Interviewer: How does an antibody grip a surface where acidic and basic side chains crowd around a few hydrophobic ones? That is the problem at this largely helical site on an aryl-sulfate sulfotransferase from Rhodobacterales.

The target sequence is: MRPRKRSLILNGHNTSVSLEDLFWEELKNIAKEEELSINQLVAKIDESRNFEKSGLATELREFVLKHHLKKK

The starting antibody Fv is: VH: QVQLVQSGAEVKKPGASVKVSCKASGYTFTSGKINWMRQAPGQGLEWMGWIKTRTGRTTYADKFQGRVTFTLDTSISTAYMELSRLRSDDTAVYYCARELLVSPFSRLFDIWGQGTLVTVSS VL: DVVMTQSPLSLPVTLGQPASISCRSSQSYLSSNRKLQLHWYLQKPGQSPQLLIYEASNRFSGVPDRFSGSGSGTDFTLKISRVEAEDVGVYYCMQDVLFLYTFGQGTKLEIK

A model of the two together, with the target as the first chain:
């Protein structure tokens, strides 16, 4: 499974992130569960990133993994 | 009118389990989440986790992972919290609360149950 | 893990005087102002907690205008301009970080 470019609109600006299908699909599922658009969820994650920044793609993968580990 | 009504106080021995109920009325139960908190005597509030009422999907705070289970009976608009392998320091008032989505970036607890005292003693 | 630290933990106040409670997040990262994720609850004696201030500065329905909230980033403040007897209780800040919640330790407000 290889990363693929995903188009996003964050705070009114076009941007993109490269994510593997597994992470992207789970991110969409989480957004639906939380009653958010994918852009809103990504914006929320981007806004909540800690001071020691990795890139957006890394933060999104970490969020998906952490979210999965906390659910049953 | 919107309310959450919890089951009555319980007395348990160490090693047992307790199951607290939280019955919702006055709103669409299958919309949103029920969050669980506890408060030990003389102590502050501690978040335990939530359950999504439409799907039954759960998230637990790290401290409770492995000992707590949230479940639902949507036919009676009721959420349950079960805590196993009880210890004396699990003595607390347990609360359920409705999560309100104010905006994409803002979630809070607007309606709380009355609380359920669980006492764990030898 | 995010820790919310409240100060003071005990706050004796003379009736009619102002009171101020601070809440600080241990997470000092990010440029996010975090106002939308910070809320205040009041637990009156013998009662369940009730929402007081949401999104750092907005009063919830029925909350008197003597209550105000401010702050951003990691530092937030709840103020009571004139403390009344009905304001007695424990005040908690709460933060939402990506669908996980953390309460401060509480500030017990008492009339001296």
């Amino acid at each position: 499974m290889r990363p693929r470019k995903r188009s996003l609109i964050l705070n009114g600006h076009n941007t993109s992130v490269s994510l593997e299908d597994l992470f992207w699909e789970e991110l969409k599922n989480i957004a639906k569960e939380e009653e958010l658009s994918i852009n809103q969820l990504v914006a929320k994650i981007d806004e909540s990133r800690n001071f020691e920044k990795s890139g957006l793609a890394t933060e999104l993968r970490e969020f998906v993994l952490k979210h999965h580990l906390k659910k049953k | 009118q919107v309310q959450l009504v919890q089951s009555g106080a319980e007395v348990k021995k160490p090693g047992a389990s307790v199951k607290v109920s939280c019955k919702a009325s006055g709103y669409t139960f299958t919309s949103g989440k029920i969050n669980w908190m506890r408060q030990a005597p003389g102590q502050g509030l501690e978040w335990m986790g939530w359950i999504k009422t439409r799907t039954g999907r759960t998230t637990y705070a790290d401290k409770f992972q492995g000992r707590v289970t949230f479940t639902l009976d949507t036919s009676i608009s009721t959420a349950y919290m079960e805590l196993s392998r009880l210890r004396s320091d699990d003595t607390a008032v347990y609360y359920c609360a409705r999560e309100l989505l104010v905006s994409p970036f803002s979630r809070l607890f607007d309606i709380w149950g009355q609380g359920t005292l669980v006492t764990v003693s030898s | 893990d995010v820790v919310m630290t409240q100060s003071p933990l005990s706050l004796p106040v003379t009736l009619g005087q102002p009171a101020s409670i601070s809440c600080r997040s241990s997470q000092s990262y990010l440029s996010s102002n975090r106002k939308l994720q910070l809320h205040w609850y009041l637990q009156k004696p013998g009662q369940s907690p009730q929402l007081l201030i949401y999104e750092a500065s907005n009063r919830f329905s029925g909350v008197p205008d003597r209550f105000s909230g401010s702050g951003s980033g990691t530092d937030f403040t709840l103020k009571i301009s004139r403390v009344e007897a009905e304001d007695v209780g424990v005040y908690y800040c709460m933060q939402d970080v990506l669908f996980l919640y953390t309460f401060g330790q509480g500030t017990k407000l008492e009339i001296k």

Designer: All structures and binding outcomes here are computed, not measured. Numbering runs sequentially along each chain, without an antibody scheme. Binder residues are marked heavy or light, and the rest belong to the target.

Interviewer: Heavy Leu101 grazes target Glu35, and light Ser32 rests against Glu47. Does heavy L101M + light S32R gain or lose predicted affinity?

Designer: It gains predicted affinity and becomes the running best. Heavy Met101 brushes Glu34, Glu35 and Leu36, while light Arg32 has no stable partner in this model, so the contacts leave the gain unexplained.

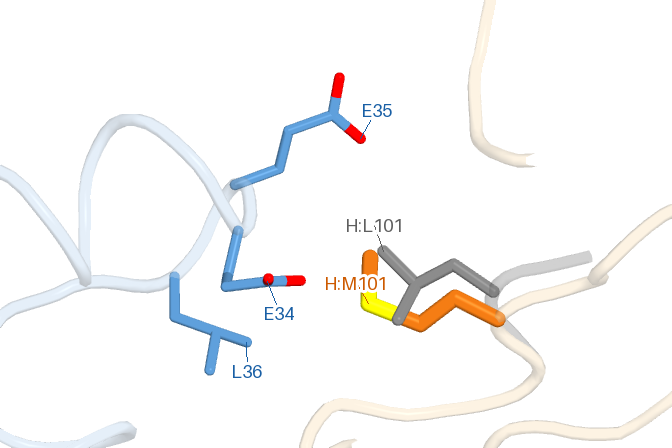
Heavy L101M near target Glu34, Glu35 and Leu36, with the old side chain gray, the new one orange and target residues blue. Dashes in these pictures mark polar contacts in a single prediction; the description keeps to bonds found in a majority of the models.

Interviewer: Heavy Arg57 pairs with Glu33 and lies against Lys71, light Tyr29 meets Asn50, and light Leu98 nestles among Lys44, Ile45, Ser48 and Phe63. What does heavy R57Y + light Y29F + light L98N do to affinity?

Designer: Predicted affinity stays about level, so nothing is kept. Heavy Tyr57 retains both neighbours, light Phe29 meets Glu52, and light Asn98 holds only Phe63. Relief of repulsion near Lys71 may offset the lost packing and salt bridge.

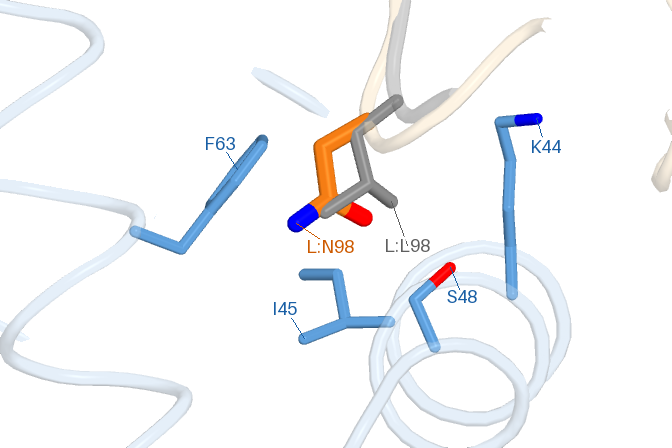
Light L98N with target Lys44, Ile45, Ser48 and Phe63.

Interviewer: Heavy Lys52 hydrogen-bonds to the Glu33 backbone, and light Gln37 has no regular partner. Does heavy K52N + light Q37D loosen the hold?

Designer: No, the modelled hold is about the same, and the running best stands. Heavy Asn52 skims Glu33, and light Asp37 skims Lys44. Heavy Arg54 picks up the Glu33 backbone and a salt bridge to Glu35, perhaps compensating.

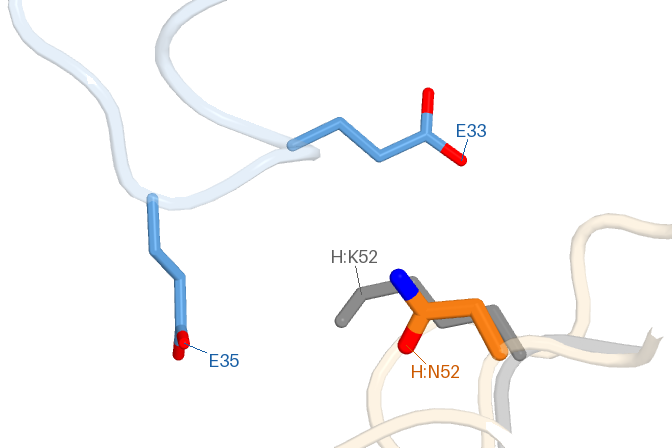
Heavy K52N beside target Glu33 and Glu35.

Interviewer: Heavy Phe105, in CDR-H3, covers Ala43, Lys44 and Glu47. With two mutations revisited, does heavy K52N + R57Y + F105L gain or lose affinity?

Designer: It gains in the prediction, and all three carry forward. Heavy Leu105 sits against Ala43 and Lys44 and adds a backbone hydrogen bond to Lys44. Heavy Asn52 bonds to the Glu33 backbone, heavy Tyr57 meets Glu33 and Lys71, and heavy Thr58 pairs backbones with Lys72. The smaller leucine may seat the loop better, though its effect isn't isolated.

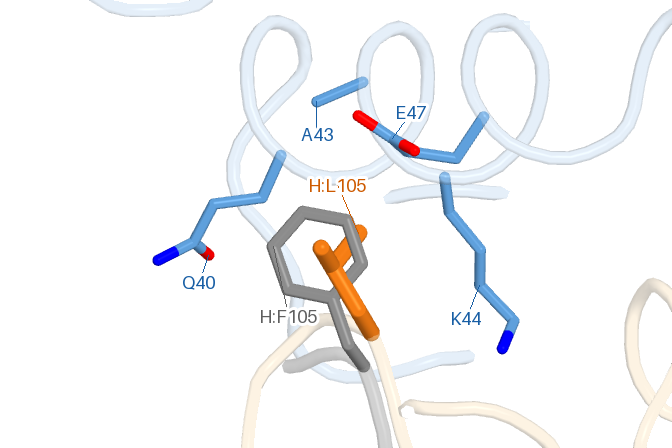
Heavy F105L with target Gln40, Ala43, Lys44 and Glu47.

Interviewer: Heavy Ser106 just reaches Lys44. Light Arg32 now pairs with Asp46 and touches Glu47 and Phe51, while light Leu98 occupies its patch by Ile45 and Phe63. What does heavy S106R + light R32Y + light L98I do?

Designer: It sharply reduces predicted affinity and is dropped. No reliable pose emerges. An arginine near Lys44 could be repelled, but the lost salt bridge or isoleucine's different branching could also matter.

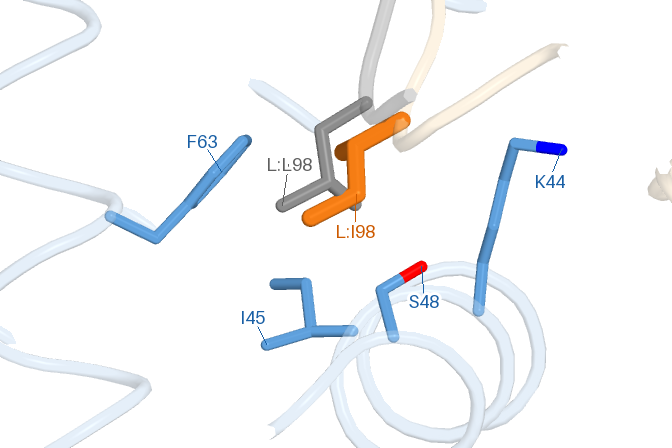
Light L98I among target Lys44, Ile45, Ser48 and Phe63.

Interviewer: Heavy Arg54 bonds to the Lys32 and Glu33 backbones and pairs with Glu35. Heavy Leu105 holds Ala43 and Lys44, and light Asn33 grazes Glu47. Does heavy R54S + heavy L105F + light N33Y weaken the hold?

Designer: Yes, the predicted hold is far weaker, so none is kept. Heavy Ser54 loses contact, and heavy Phe105 lacks the backbone bond. Light Tyr33 reaches Asn11 and Glu47, but light Arg32 lets go of Asp46 and Phe51, possibly crowded by the neighbouring ring.

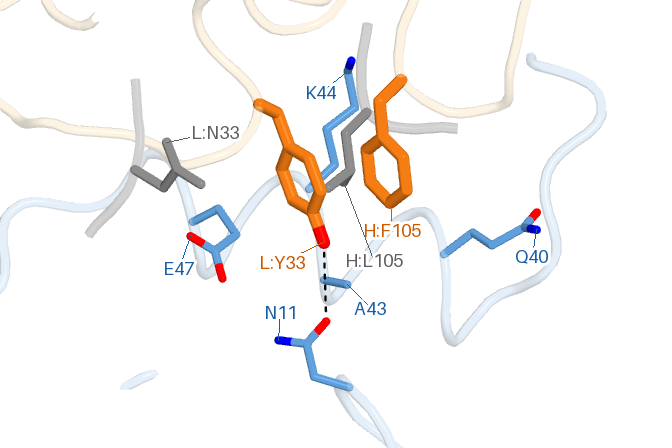
Heavy L105F + light N33Y with target Asn11, Ala43, Lys44 and Glu47.

Interviewer: Light Asp96, in CDR-L3, forms a salt bridge with Lys44. Does heavy R54S + light D96E, replacing that same arginine, gain or lose affinity?

Designer: It gains computed affinity, and both mutations join the running best. Light Glu96 keeps the bridge, while heavy Ser54 makes no lasting contact. Glutamate's extra methylene may reach the lysine more comfortably, but the two effects can't be separated.

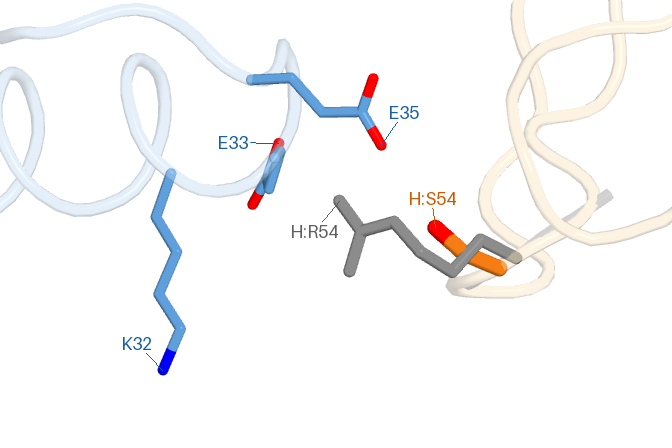
Heavy R54S near target Lys32, Glu33 and Glu35.

Interviewer: Light Arg32 now bridges both Asp46 and Glu47, and light Glu96 pairs with Lys44. What does light R32E + E96R do to affinity?

Designer: Predicted affinity falls steeply, and the variant is set aside. There is no dependable pose, but both reversals would put like charges face to face, turning attraction into repulsion.

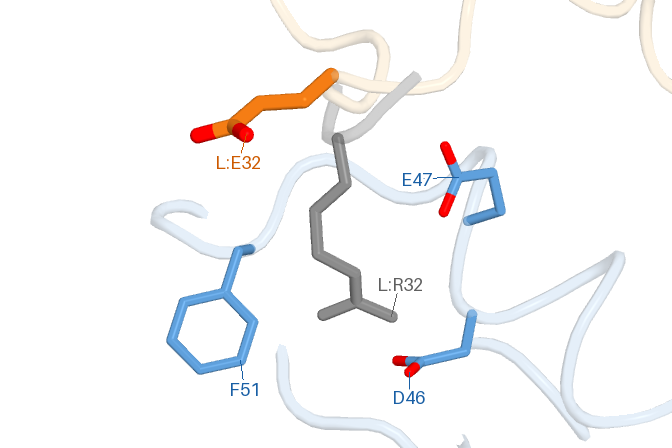
Light R32E laid onto the earlier design's pose, near target Asp46, Glu47 and Phe51.

Interviewer: Heavy Tyr57 lies against Glu33 and Lys71, light Tyr29 against Asn50, and light Arg32 against its two acids. Does heavy Y57S + light Y29P + light R32Y reduce the hold?

Designer: Yes, greatly in the prediction, so the running best stays. The pose shifts, heavy Ser57 and light Pro29 disengage, and light Tyr32 merely brushes Glu33. Backbone bonds to Lys70 and Lys72 also vanish. Removing supports from both chains probably unseats the binder.

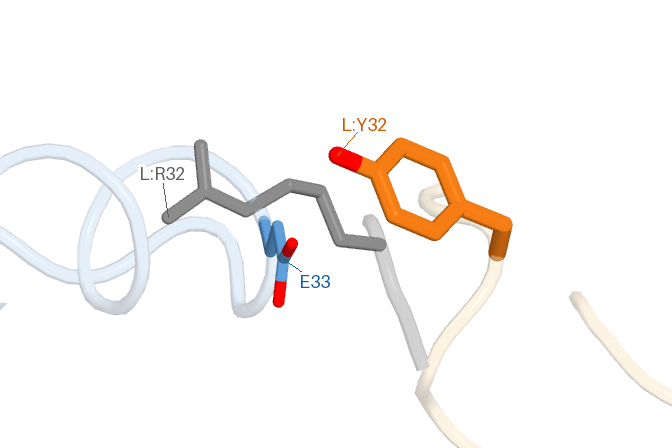
Light R32Y near target Glu33, with the old binder laid onto the new pose.

Interviewer: Heavy Thr58 pairs backbones with Lys72, and light Leu30 skims Arg49 and Asn50. Does heavy T58Q + light L30E gain or lose affinity?

Designer: Neither; predicted affinity is roughly conserved, and the pair isn't adopted. Heavy Gln58 keeps the bond and adds packing against Lys72, while light Glu30 stays peripheral. A main-chain bond can survive a side-chain swap, which may explain the tolerance.

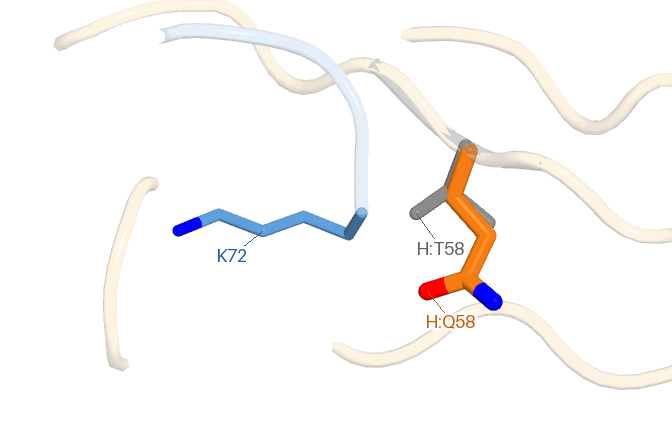
Heavy T58Q beside target Lys72.

Interviewer: Heavy Pro104 rests on Gln40, light Tyr29 on Asn50, and light Arg32 on Asp46 and Glu47. What does heavy P104A + light Y29E + light R32Y do?

Designer: It reduces expected affinity and isn't kept. Heavy Ala104 still meets Gln40, but heavy Leu105 loses its backbone bond. Light Glu29 approaches the like-charged Glu52, and light Tyr32 trades salt bridges for a hydrogen bond to Asn11 while still touching Glu47. Poorer charge matching and a looser CDR-H3 may both contribute.

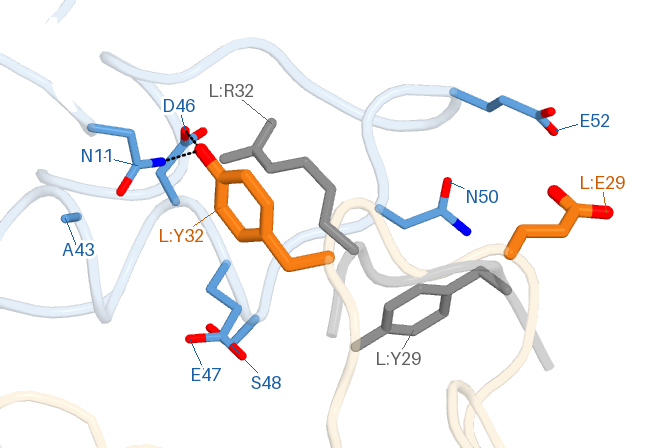
Light R32Y + Y29E with target Asn11, Asp46, Glu47, Asn50 and Glu52.

Interviewer: With heavy Pro104 against Gln40 and light Glu96 bridging Lys44, does heavy P104T + light E96D loosen the hold?

Designer: Yes, the computed hold is much weaker, and both are discarded. Heavy Thr104 and light Asp96 keep the same partners, so contacts don't explain it. Proline's rigidity or glutamate's reach may matter.

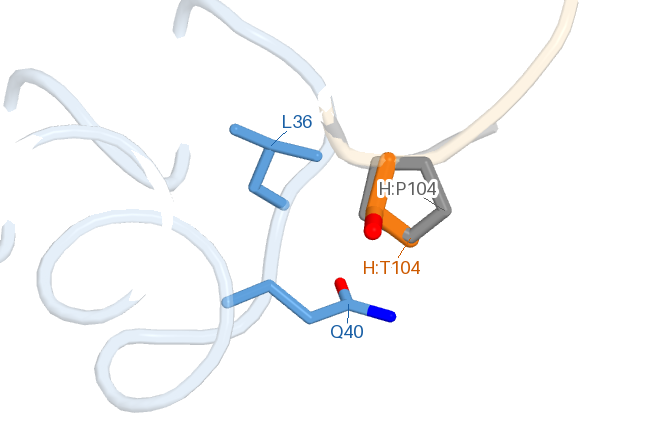
Heavy P104T near target Leu36 and Gln40.

Interviewer: Heavy Leu105 has a backbone bond to Lys44, light Asn33 has one to Glu47, and light Leu98 spans Lys44, Ile45, Ser48 and Phe63. Does heavy L105F + light N33Y + light L98N gain or lose affinity?

Designer: It loses a great deal of predicted affinity and is dropped. Heavy Phe105 and light Tyr33 both lean on Glu47, but those backbone bonds disappear. Light Asn98 retains only Phe63, and light Arg32 loses its Asp46 bridge. Added aromatic bulk seems a poor exchange for those interactions.

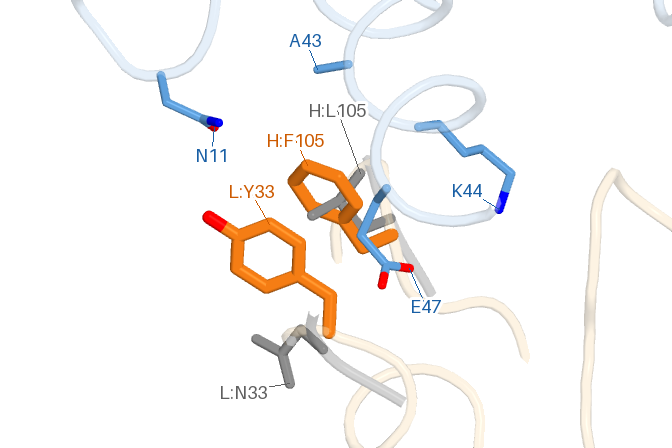
Heavy L105F + light N33Y around target Asn11, Ala43, Lys44 and Glu47.

Interviewer: Heavy Arg107 grips Glu34 by backbone and side chain, and light Asn33 bonds to Glu47. Light Phe99 sits among Glu34, Leu36, Leu41, Lys44 and Phe63. What does heavy R107W + light N33V + light F99P do?

Designer: It cuts predicted affinity severely, leaving the running best unchanged. No trustworthy pose results. Losing a salt bridge along with the ring that covers the hydrophobic patch is a plausible cause, though no single mutation can be blamed.

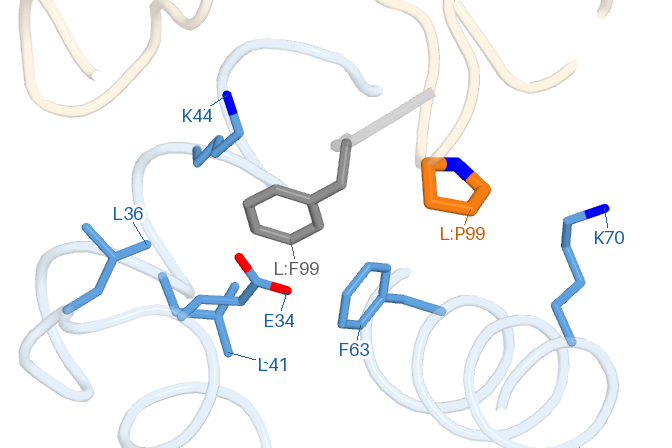
Light F99P laid onto the earlier design's pose, with target Glu34, Leu36, Leu41, Lys44 and Phe63.

Interviewer: Heavy Trp50 grazes Glu34, and light Tyr29 contacts Asn50. Does heavy W50H + light Y29Q reduce the hold?

Designer: No, the predicted hold is essentially unaffected, and neither carries forward. Heavy His50 has no consistent contact, while light Gln29 keeps Asn50 and hydrogen-bonds to Glu52. These positions may be tolerant, or their effects may cancel.

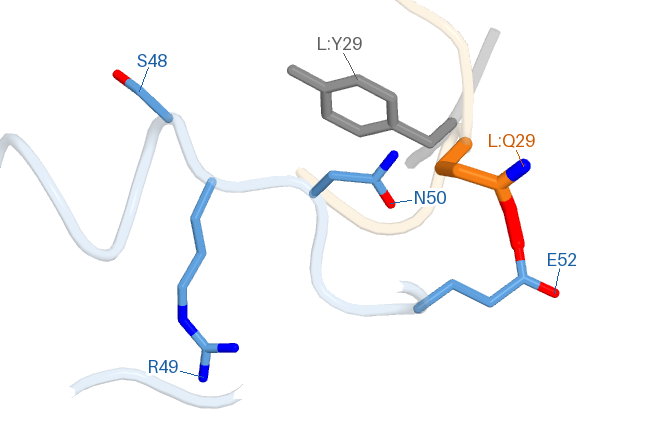
Light Y29Q with target Ser48, Arg49, Asn50 and Glu52.

Interviewer: Heavy Thr59 lies along Lys70, and light Glu96 pairs with Lys44. Does heavy T59D + light E96W gain or lose affinity?

Designer: It loses heavily in the prediction and is rejected, with no credible pose to inspect. An acid near Lys70 looks reasonable, but tryptophan removes a charge partner of Lys44 and adds bulk. That is the likelier cause, although it isn't isolated.

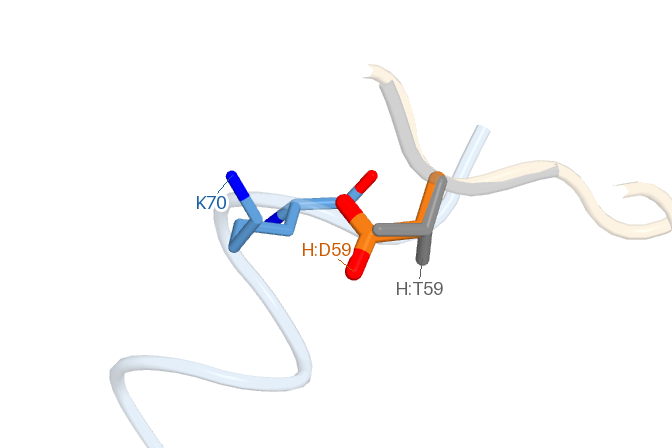
Heavy T59D laid onto the earlier design's pose, beside target Lys70.

Interviewer: Heavy Asn52 bonds to the Glu33 backbone, light Asn33 bonds to Glu47, and light Tyr101 has no settled contact. What does heavy N52K + light N33Y + light Y101F do?

Designer: It lowers predicted affinity and isn't kept. Heavy Lys52 adds a bridge to Glu35, light Tyr33 keeps the backbone bond, and light Phe101 stays uninvolved. Yet light Arg32 loses its Asp46 bridge, as in every variant with light N33Y, suggesting that the ring disturbs its neighbour.

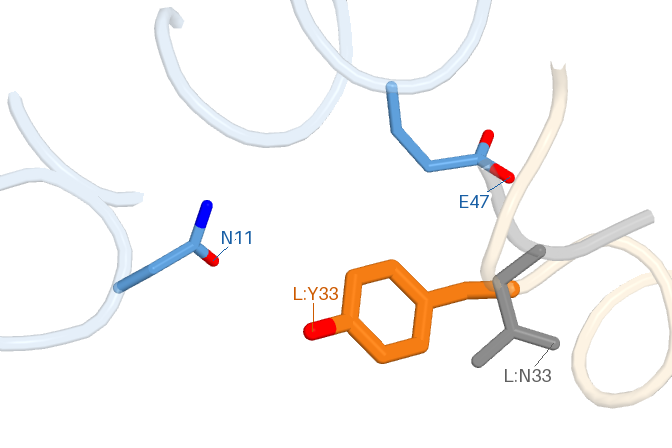
Light N33Y near target Asn11 and Glu47.

Interviewer: Which design ranks highest overall?

Designer: The one with heavy K52N + R54S + R57Y + L101M + F105L and light S32R + D96E. Its predicted binding is far better than the start's, and its interface is modelled with confidence.

Its sequence is: VH: QVQLVQSGAEVKKPGASVKVSCKASGYTFTSGKINWMRQAPGQGLEWMGWINTSTGYTTYADKFQGRVTFTLDTSISTAYMELSRLRSDDTAVYYCARELMVSPLSRLFDIWGQGTLVTVSS VL: DVVMTQSPLSLPVTLGQPASISCRSSQSYLSRNRKLQLHWYLQKPGQSPQLLIYEASNRFSGVPDRFSGSGSGTDFTLKISRVEAEDVGVYYCMQEVLFLYTFGQGTKLEIK

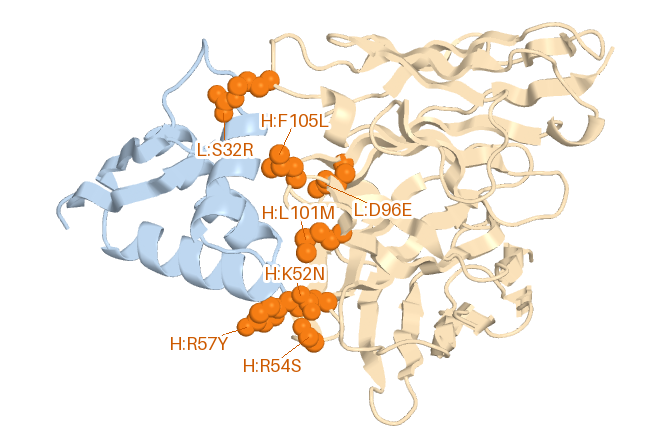
The final complex, with the target pale blue, the binder pale orange and side chains that differ from the start as orange spheres.

Interviewer: What does this target want from a binder?

Designer: The predictions favor a hydrophobic centre ringed by matched charges, though each position's role is inferred from grouped mutations. Light Leu98 and light Phe99 cover the patch around Leu41, Ile45 and Phe63. Target Lys44 takes a long acid, light Glu96, and an aliphatic neighbour, heavy Leu105, with heavy Pro104 and heavy Met101 against Gln40 and Leu36.

Around that centre, light Arg32 meets Asp46 and Glu47, heavy Lys33 and heavy Arg107 meet Glu34, and heavy Asp62 meets Lys70. Neutral heavy Asn52 and heavy Tyr57 suit the mixed charges around Glu33 and Lys71.

The predictions disfavor variants that remove or reverse the charges at light 32 and 96, put aromatic rings at light 33 or heavy 105, or give up heavy Pro104 or light Phe99. Judge each new contact by what its neighbours lose as well as by what it adds.